User: Which surface of the bacterial [ribosomal protein bS18]-alanine N-acetyltransferase does this 73-residue minibinder cover?

Target: MDNRLEEITICPMSESDLDGVLAIEINSFPRPWTRTHFLAELEAPHSFPLVALDAENNVMGYICPMLVLDEGHILDVAVHSNYRGKGVGRMLVERVLYDCSEKGAEFVSLEVRLSNESAIGLYRQLGFVETGRRKAYYENGEDALLMEYIY

Starting binder: SLFEGVDPEEFRRMDDLEIVNSLAERLADRVRASGASRREISDQADEFFQAKGNGRPYADAAARALMIAIAAE

A model of the two together, with the target as the first chain:
Amino acid sequence: MDNRLEEITICPMSESDLDGVLAIEINSFPRPWTRTHFLAELEAPHSFPLVALDAENNVMGYICPMLVLDEGHILDVAVHSNYRGKGVGRMLVERVLYDCSEKGAEFVSLEVRLSNESAIGLYRQLGFVETGRRKAYYENGEDALLMEYIY
Amino acid sequence: SLFEGVDPEEFRRMDDLEIVNSLAERLADRVRASGASRREISDQADEFFQAKGNGRPYADAAARALMIAIAAE
């Protein structure tokens, strides 16, 4: 009866978000970015990282895109395990696709592990298509799938 | 070649920022002097990243993007 609807606010990442971002990053990747990497993203002229926040300003997920000329790139994306399956990742990627379009991108690219079927499925639903493959790209010898969204 | 004399094995132990900074420092003057197109930069970068292996998605994408930005100056 007294359950609140979860609100999701997508906004620019700030230094005050980094504790929450790092907690997700460390639990999401075998070679996590460091605080220094995220601080560099906040200062990078071509980057515009975003967070998804709940009503209490807790970090639900984040995304790190870059745009150079007309080429967008998603460098990193992760969702807190308690918020998976609730559309947070979709909302983050959709916002990046919108923002990149407004900034003049002609496409947005990314790399993803072949084993990450959930992420690949989401990217296909959003309109990304496979454009290539890097053999034995990741630390464990896994290939990377190259995908692009073309406007 | 933009990557002539750059040994991919030396990057295996570096973290992402070290890779980006090292490539940007080494290759900026070559990119400026070369007149290389985006396609030429992307193709040569892809060849280098494949040879490097043990991929770092952030570093590889950021380095390519920085070289393209330098070429457009």

Model: It covers strands bearing the target's Met66, Val68 and Leu75, loops bearing Trp33, Tyr137 and Tyr138, and a helix bearing His37 and Ala40. The binder's fourth helix supplies much of the contact. All structures and outcomes here are computed, not measured.

User: In that fourth helix, Asp60 packs against the target's Tyr137 and hydrogen-bonds to it. What does changing aspartate 60 to histidine do?

Model: The mutant comes out ahead in the prediction and becomes the current lead. His60 keeps both interactions and also rests against the target's Arg134, though binder Gly55 loses a backbone hydrogen bond to target Arg31. The ring probably offers this loop a broader packing surface.

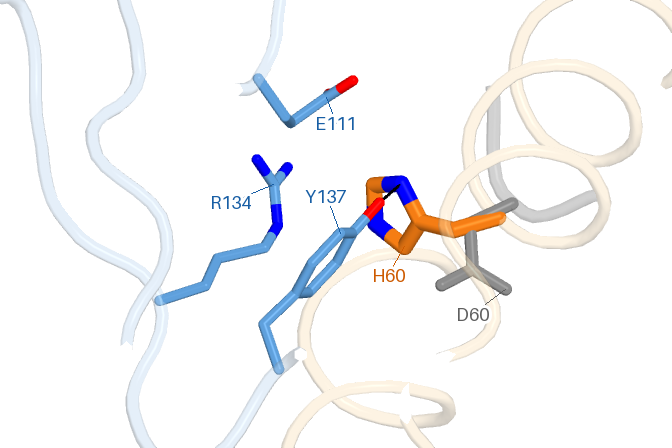
Aspartate 60 to histidine, with the old side chain gray, the new one orange, and target Glu111, Arg134 and Tyr137 blue. The close-ups each come from a single predicted structure, whose polar contacts are dashed; the text goes by what most predictions agree on, which may be fewer bonds.

User: Leu17, in the binder's second helix, lies against target His37 and Ala40. How about leucine 17 to threonine?

Model: That falls far behind in the prediction, with no reliable placement on the target. Threonine is shorter and more polar, so it may cover that patch poorly.

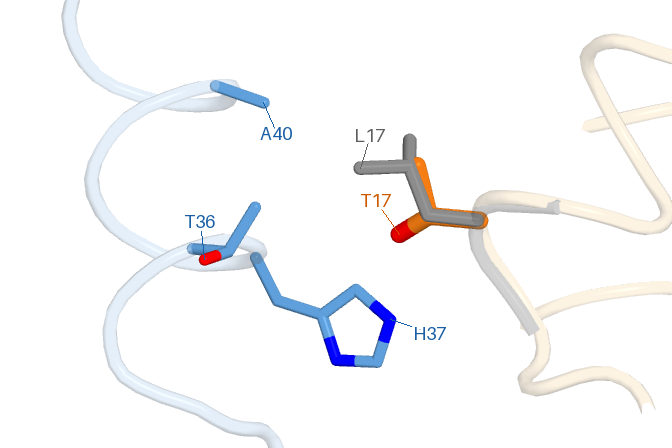
Leucine 17 to threonine, beside target Thr36, His37 and Ala40.

User: Arg38, in the third helix, touches target Leu69 and pairs with Asp70, while Pro57, in the fourth, sits against target Tyr137 and Tyr138. What about arginine 38 to asparagine with proline 57 to leucine?

Model: The pair comes out far behind, and its predicted arrangement is uncertain. Losing either the salt bridge or the proline's fit could be responsible.

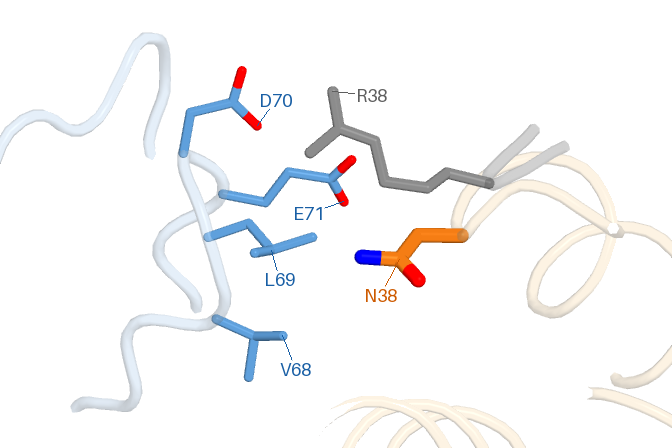
Arginine 38 to asparagine, near target Val68, Leu69, Asp70 and Glu71.

User: And proline 57 to arginine alone, beside the same tyrosines?

Model: The prediction puts it far behind, without a clear binding position. A long, charged chain may be a poor substitute for a compact ring nestled against aromatic side chains.

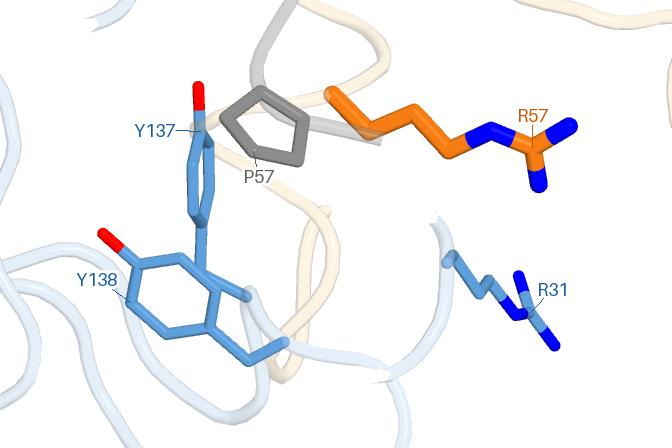
Proline 57 to arginine, with target Arg31, Tyr137 and Tyr138.

User: Next door, binder Tyr58 touches target Trp33 and Leu75 and hydrogen-bonds to Glu41. How does tyrosine 58 to arginine fare?

Model: It comes out ahead in the prediction and joins His60 in the current lead. Arg58 forms salt bridges with the target's Glu25 and Asp76, lies against Phe29, Trp33 and Leu75, and hydrogen-bonds to the backbone of Arg31. Arginine seems to suit a pocket combining greasy walls with acidic groups. Elsewhere, binder Asp16 gains contact with target Trp33, and binder Leu17 with target Thr36.

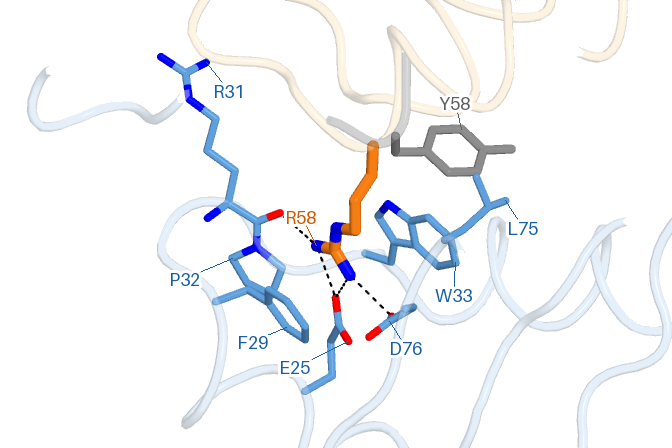
Tyrosine 58 to arginine, among target Glu25, Phe29, Arg31, Trp33, Leu75 and Asp76.

User: With Leu17 now touching target Thr36, His37 and Ala40, what happens on changing leucine 17 to proline?

Model: This mutant lands far behind, with no dependable complex predicted. Proline lacks the backbone hydrogen a helix needs, so it may distort the second helix as well as remove leucine's packing.

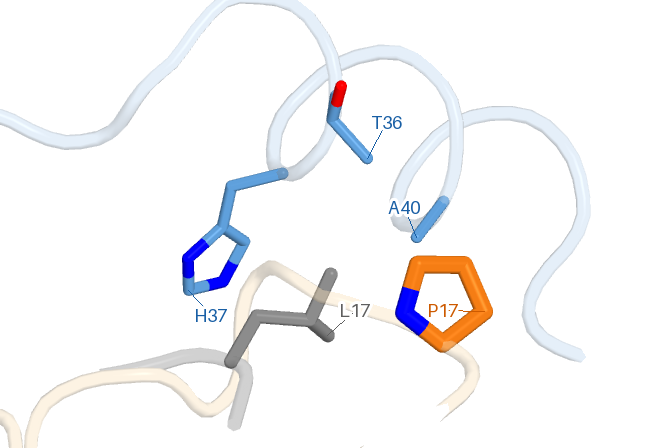
Leucine 17 to proline, facing target Thr36, His37 and Ala40.

User: The binder's His60 rests on target Tyr137. What about histidine 60 to glutamate?

Model: It comes out behind in the prediction. Glu60 only grazes Tyr137. Both acids have now trailed histidine, suggesting that a ring serves better here than a negative charge.

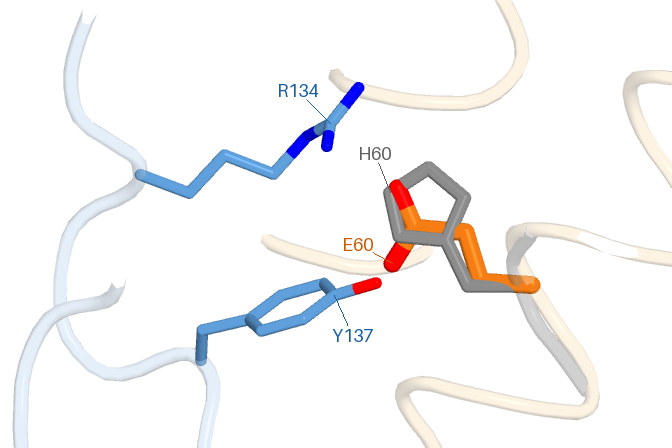
Histidine 60 to glutamate, beside target Arg134 and Tyr137.

User: Asp46, in the third helix, forms a salt bridge with target Arg134, and Ala62, in the fourth, brushes target Met66 and Leu75. What of aspartate 46 to glutamate plus alanine 62 to valine?

Model: Together they fall far behind in the prediction, leaving the docking uncertain. The longer acid might misalign the salt bridge, or branched valine might crowd the interface, but their effects cannot be separated.

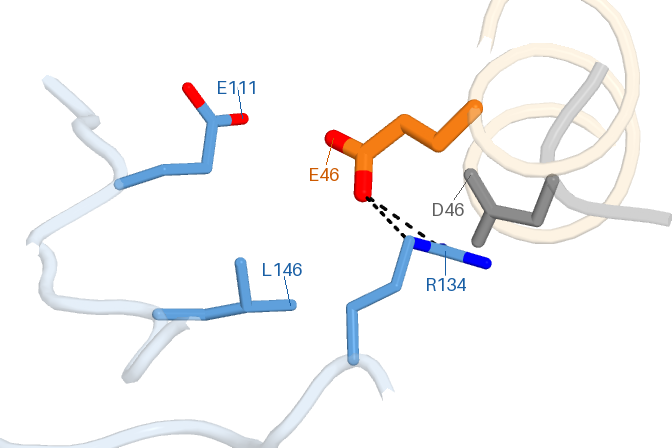
Aspartate 46 to glutamate, near target Glu111, Arg134 and Leu146.

User: Further along the fourth helix, Ala65 touches target Met66. What does alanine 65 to leucine do?

Model: The prediction places it ahead, so the current lead now carries Leu65 too. Leucine keeps Met66 and also reaches the target's Val68, Glu71 and His73, probably filling space over the strands that alanine leaves empty.

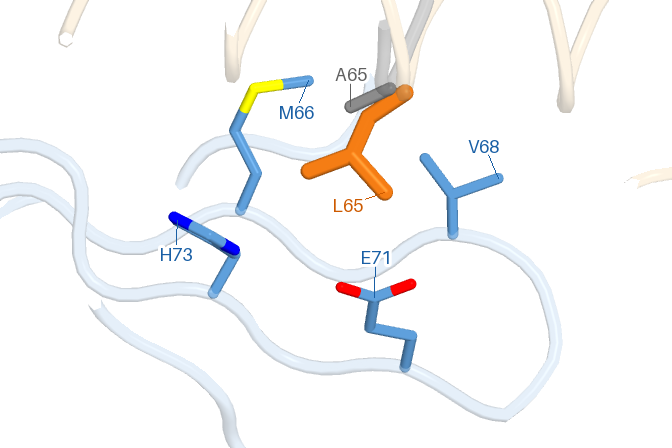
Alanine 65 to leucine, with target Met66, Val68, Glu71 and His73.

User: Binder Leu17 still covers target Thr36, His37 and Ala40, and binder Leu66, in the fourth helix, meets target Met66. How about leucine 17 to aspartate with leucine 66 to lysine?

Model: That mutant comes out behind in the prediction. Asp17 retains only His37, and Lys66 hardly reaches Met66. Lost hydrophobic packing at either site could be the cause. The contacts don't explain why the setback is milder than with threonine or proline at 17.

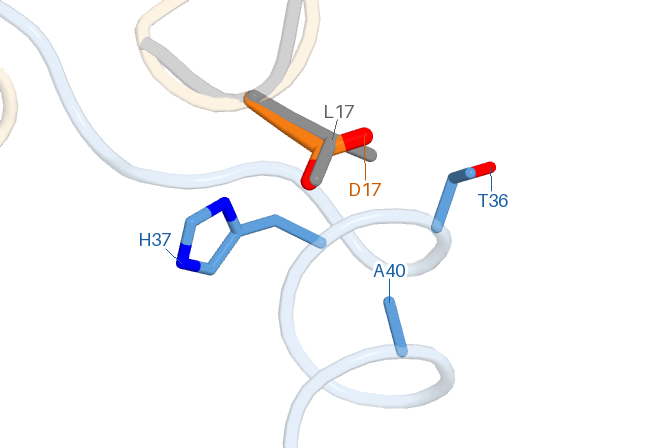
Leucine 17 to aspartate, opposite target Thr36, His37 and Ala40.

User: Binder Arg58 bridges target Glu25 and Asp76 beside Phe29 and Trp33. What about arginine 58 to lysine?

Model: It drops far behind in the prediction and finds no convincing position. Charge alone appears insufficient. Arginine's flat guanidinium group can engage several partners in a way that lysine's amine probably cannot.

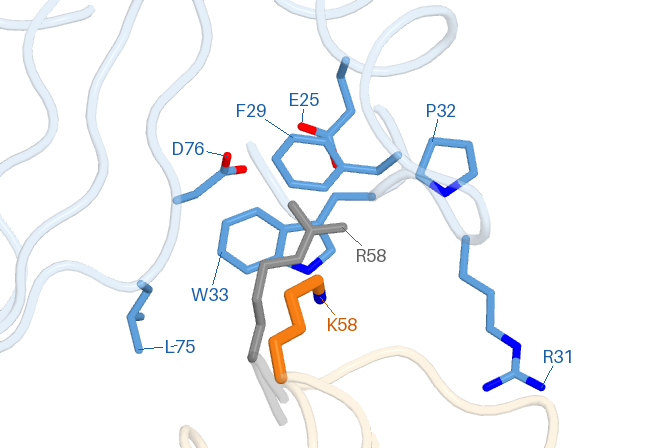
Arginine 58 to lysine, among target Glu25, Phe29, Arg31, Trp33, Leu75 and Asp76.

User: Asn54, in a binder loop, just skims target Arg31. How does asparagine 54 to tyrosine fare?

Model: It comes out far behind, with no trustworthy placement predicted. Such a light contact doesn't explain that, though the loop may need a backbone shape that asparagine adopts more easily.

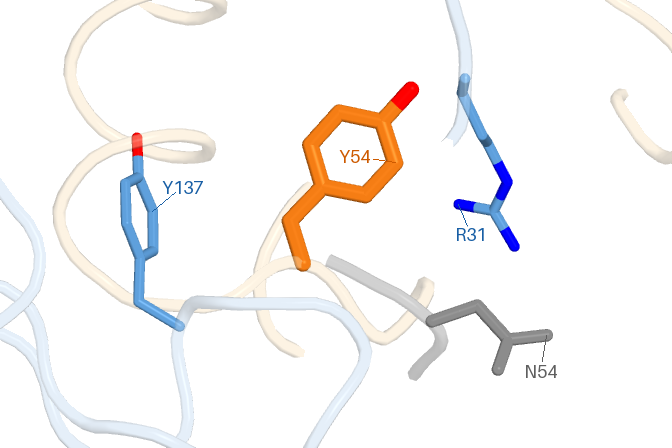
Asparagine 54 to tyrosine, near target Arg31 and Tyr137.

User: Ala61, in the fourth helix, sits against target His73. And alanine 61 to serine?

Model: The prediction leaves it far behind, its binding geometry unresolved. A hydroxyl may be costly to bury here, and serine also favors helices less than alanine does.

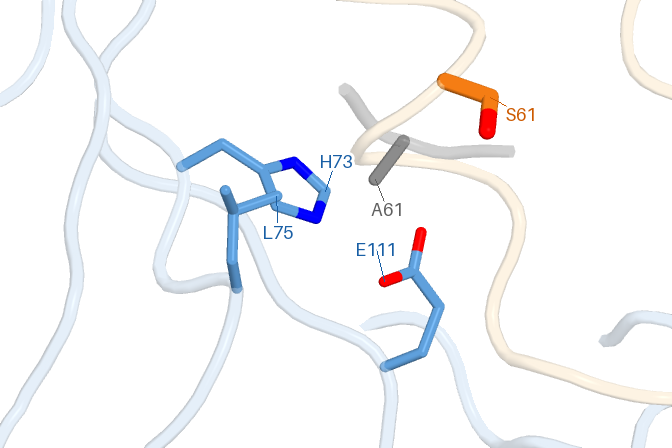
Alanine 61 to serine, with target His73, Leu75 and Glu111.

User: Back at binder Pro57, against target Tyr137 and Tyr138, what about proline 57 to valine?

Model: Valine ends up far behind in the prediction, without a settled fit. Since even a small hydrophobic replacement trails, proline's ring shape or its restraint on the backbone probably matters.

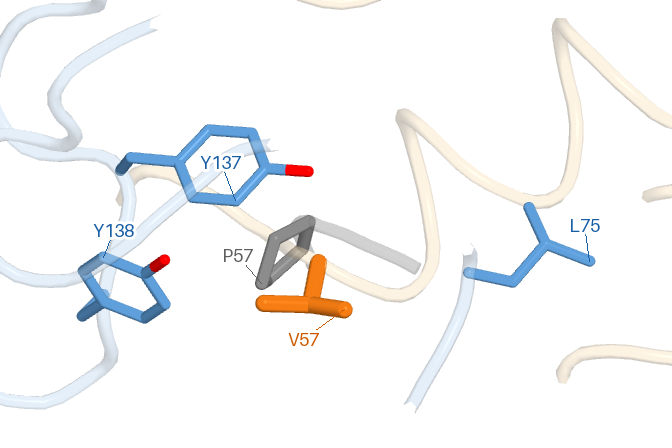
Proline 57 to valine, beside target Leu75, Tyr137 and Tyr138.

User: Asp16, in the second helix, touches and hydrogen-bonds to target Trp33. What does aspartate 16 to tyrosine do?

Model: It comes out far behind in the prediction. Tyr16 lies against target Trp33 and His37 and hydrogen-bonds to Glu41 instead. Binder Asp15 gains contact with His37, while binder Arg56 loses its packing against target Arg31. The lost bond to Trp33 may matter, but the contacts don't account for so large a drop.

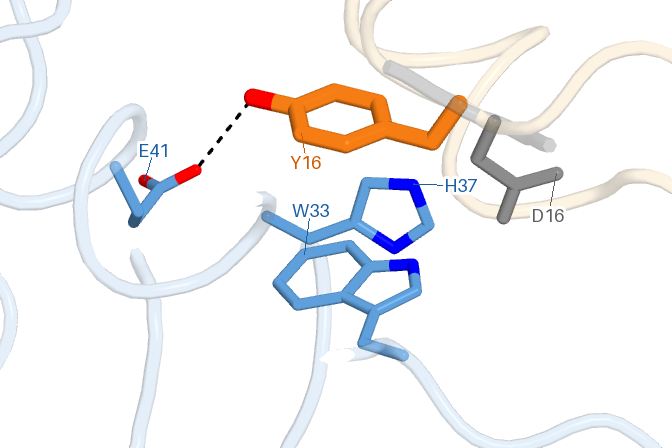
Aspartate 16 to tyrosine, near target Trp33, His37 and Glu41.

User: Lys52, in the third helix, has no consistent target contact, while Leu65 covers target Met66, Val68, Glu71 and His73. What about lysine 52 to leucine with leucine 65 to methionine?

Model: This pair moves ahead in the prediction and becomes the current lead. Leu52 likewise makes no lasting contact, and Met65 keeps the same partners. Binder Arg38 gains packing against target Phe107, while binder His60 loses its hydrogen bond to target Tyr137. Flexible methionine may fit the strands better, or Leu52 may steady its helix, but neither change can be credited alone.

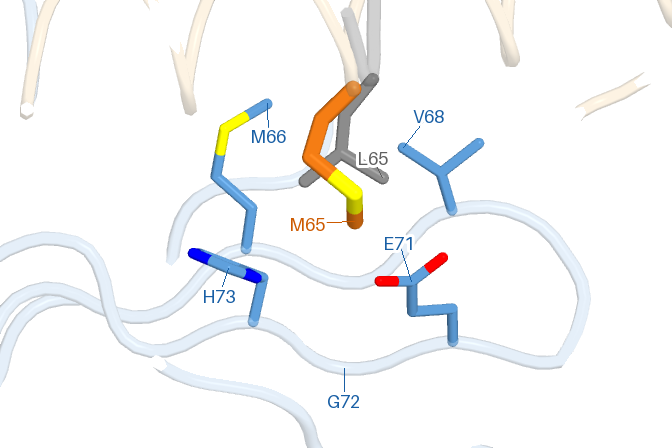
Leucine 65 to methionine, over target Met66, Val68, Glu71, Gly72 and His73.

User: Which design ranks highest overall?

Model: That mutant, which carries Leu52, Arg58, His60 and Met65. It comes out far ahead of the start in the prediction, with a confidently modelled interface.

Final binder: SLFEGVDPEEFRRMDDLEIVNSLAERLADRVRASGASRREISDQADEFFQALGNGRPRAHAAARMLMIAIAAE

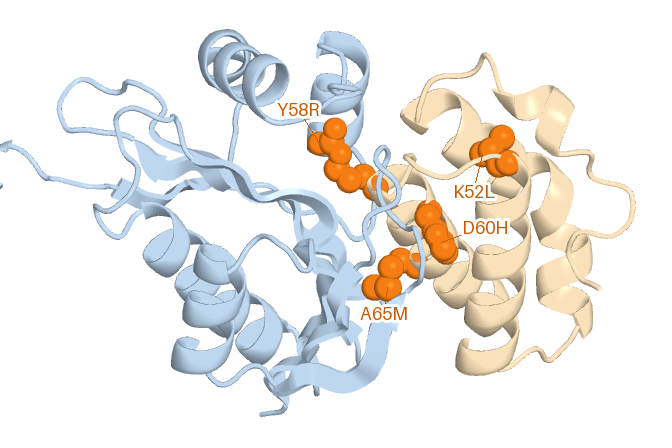
The whole final complex, with the target pale blue, the binder pale orange, and side chains differing from the start as orange spheres.

User: So what does this target want from a binder?

Model: The predictions favor an interface centered on the binder's fourth helix. They prefer proline at 57 against the target's Tyr137 and Tyr138, arginine at 58 reaching Glu25 and Asp76, and histidine at 60 against Arg134 and Tyr137. Over the target's strands, they favor a small alanine at 61 and a longer hydrophobic side chain, leucine or methionine, at 65.

Around that core, they favor keeping the binder's Asp16 beside target Trp33, its Leu17 against the target helix, and its Asn54 in the loop. Binder Arg38 and Asp46 provide salt bridges, though neither is tested alone.

The predictions argue against replacing Pro57 or Leu17, and against lysine at 58, an acid at 60, serine at 61, or tyrosine at 16 or 54. Matching a charge or adding contacts does not by itself improve predicted binding, because shape appears to matter too.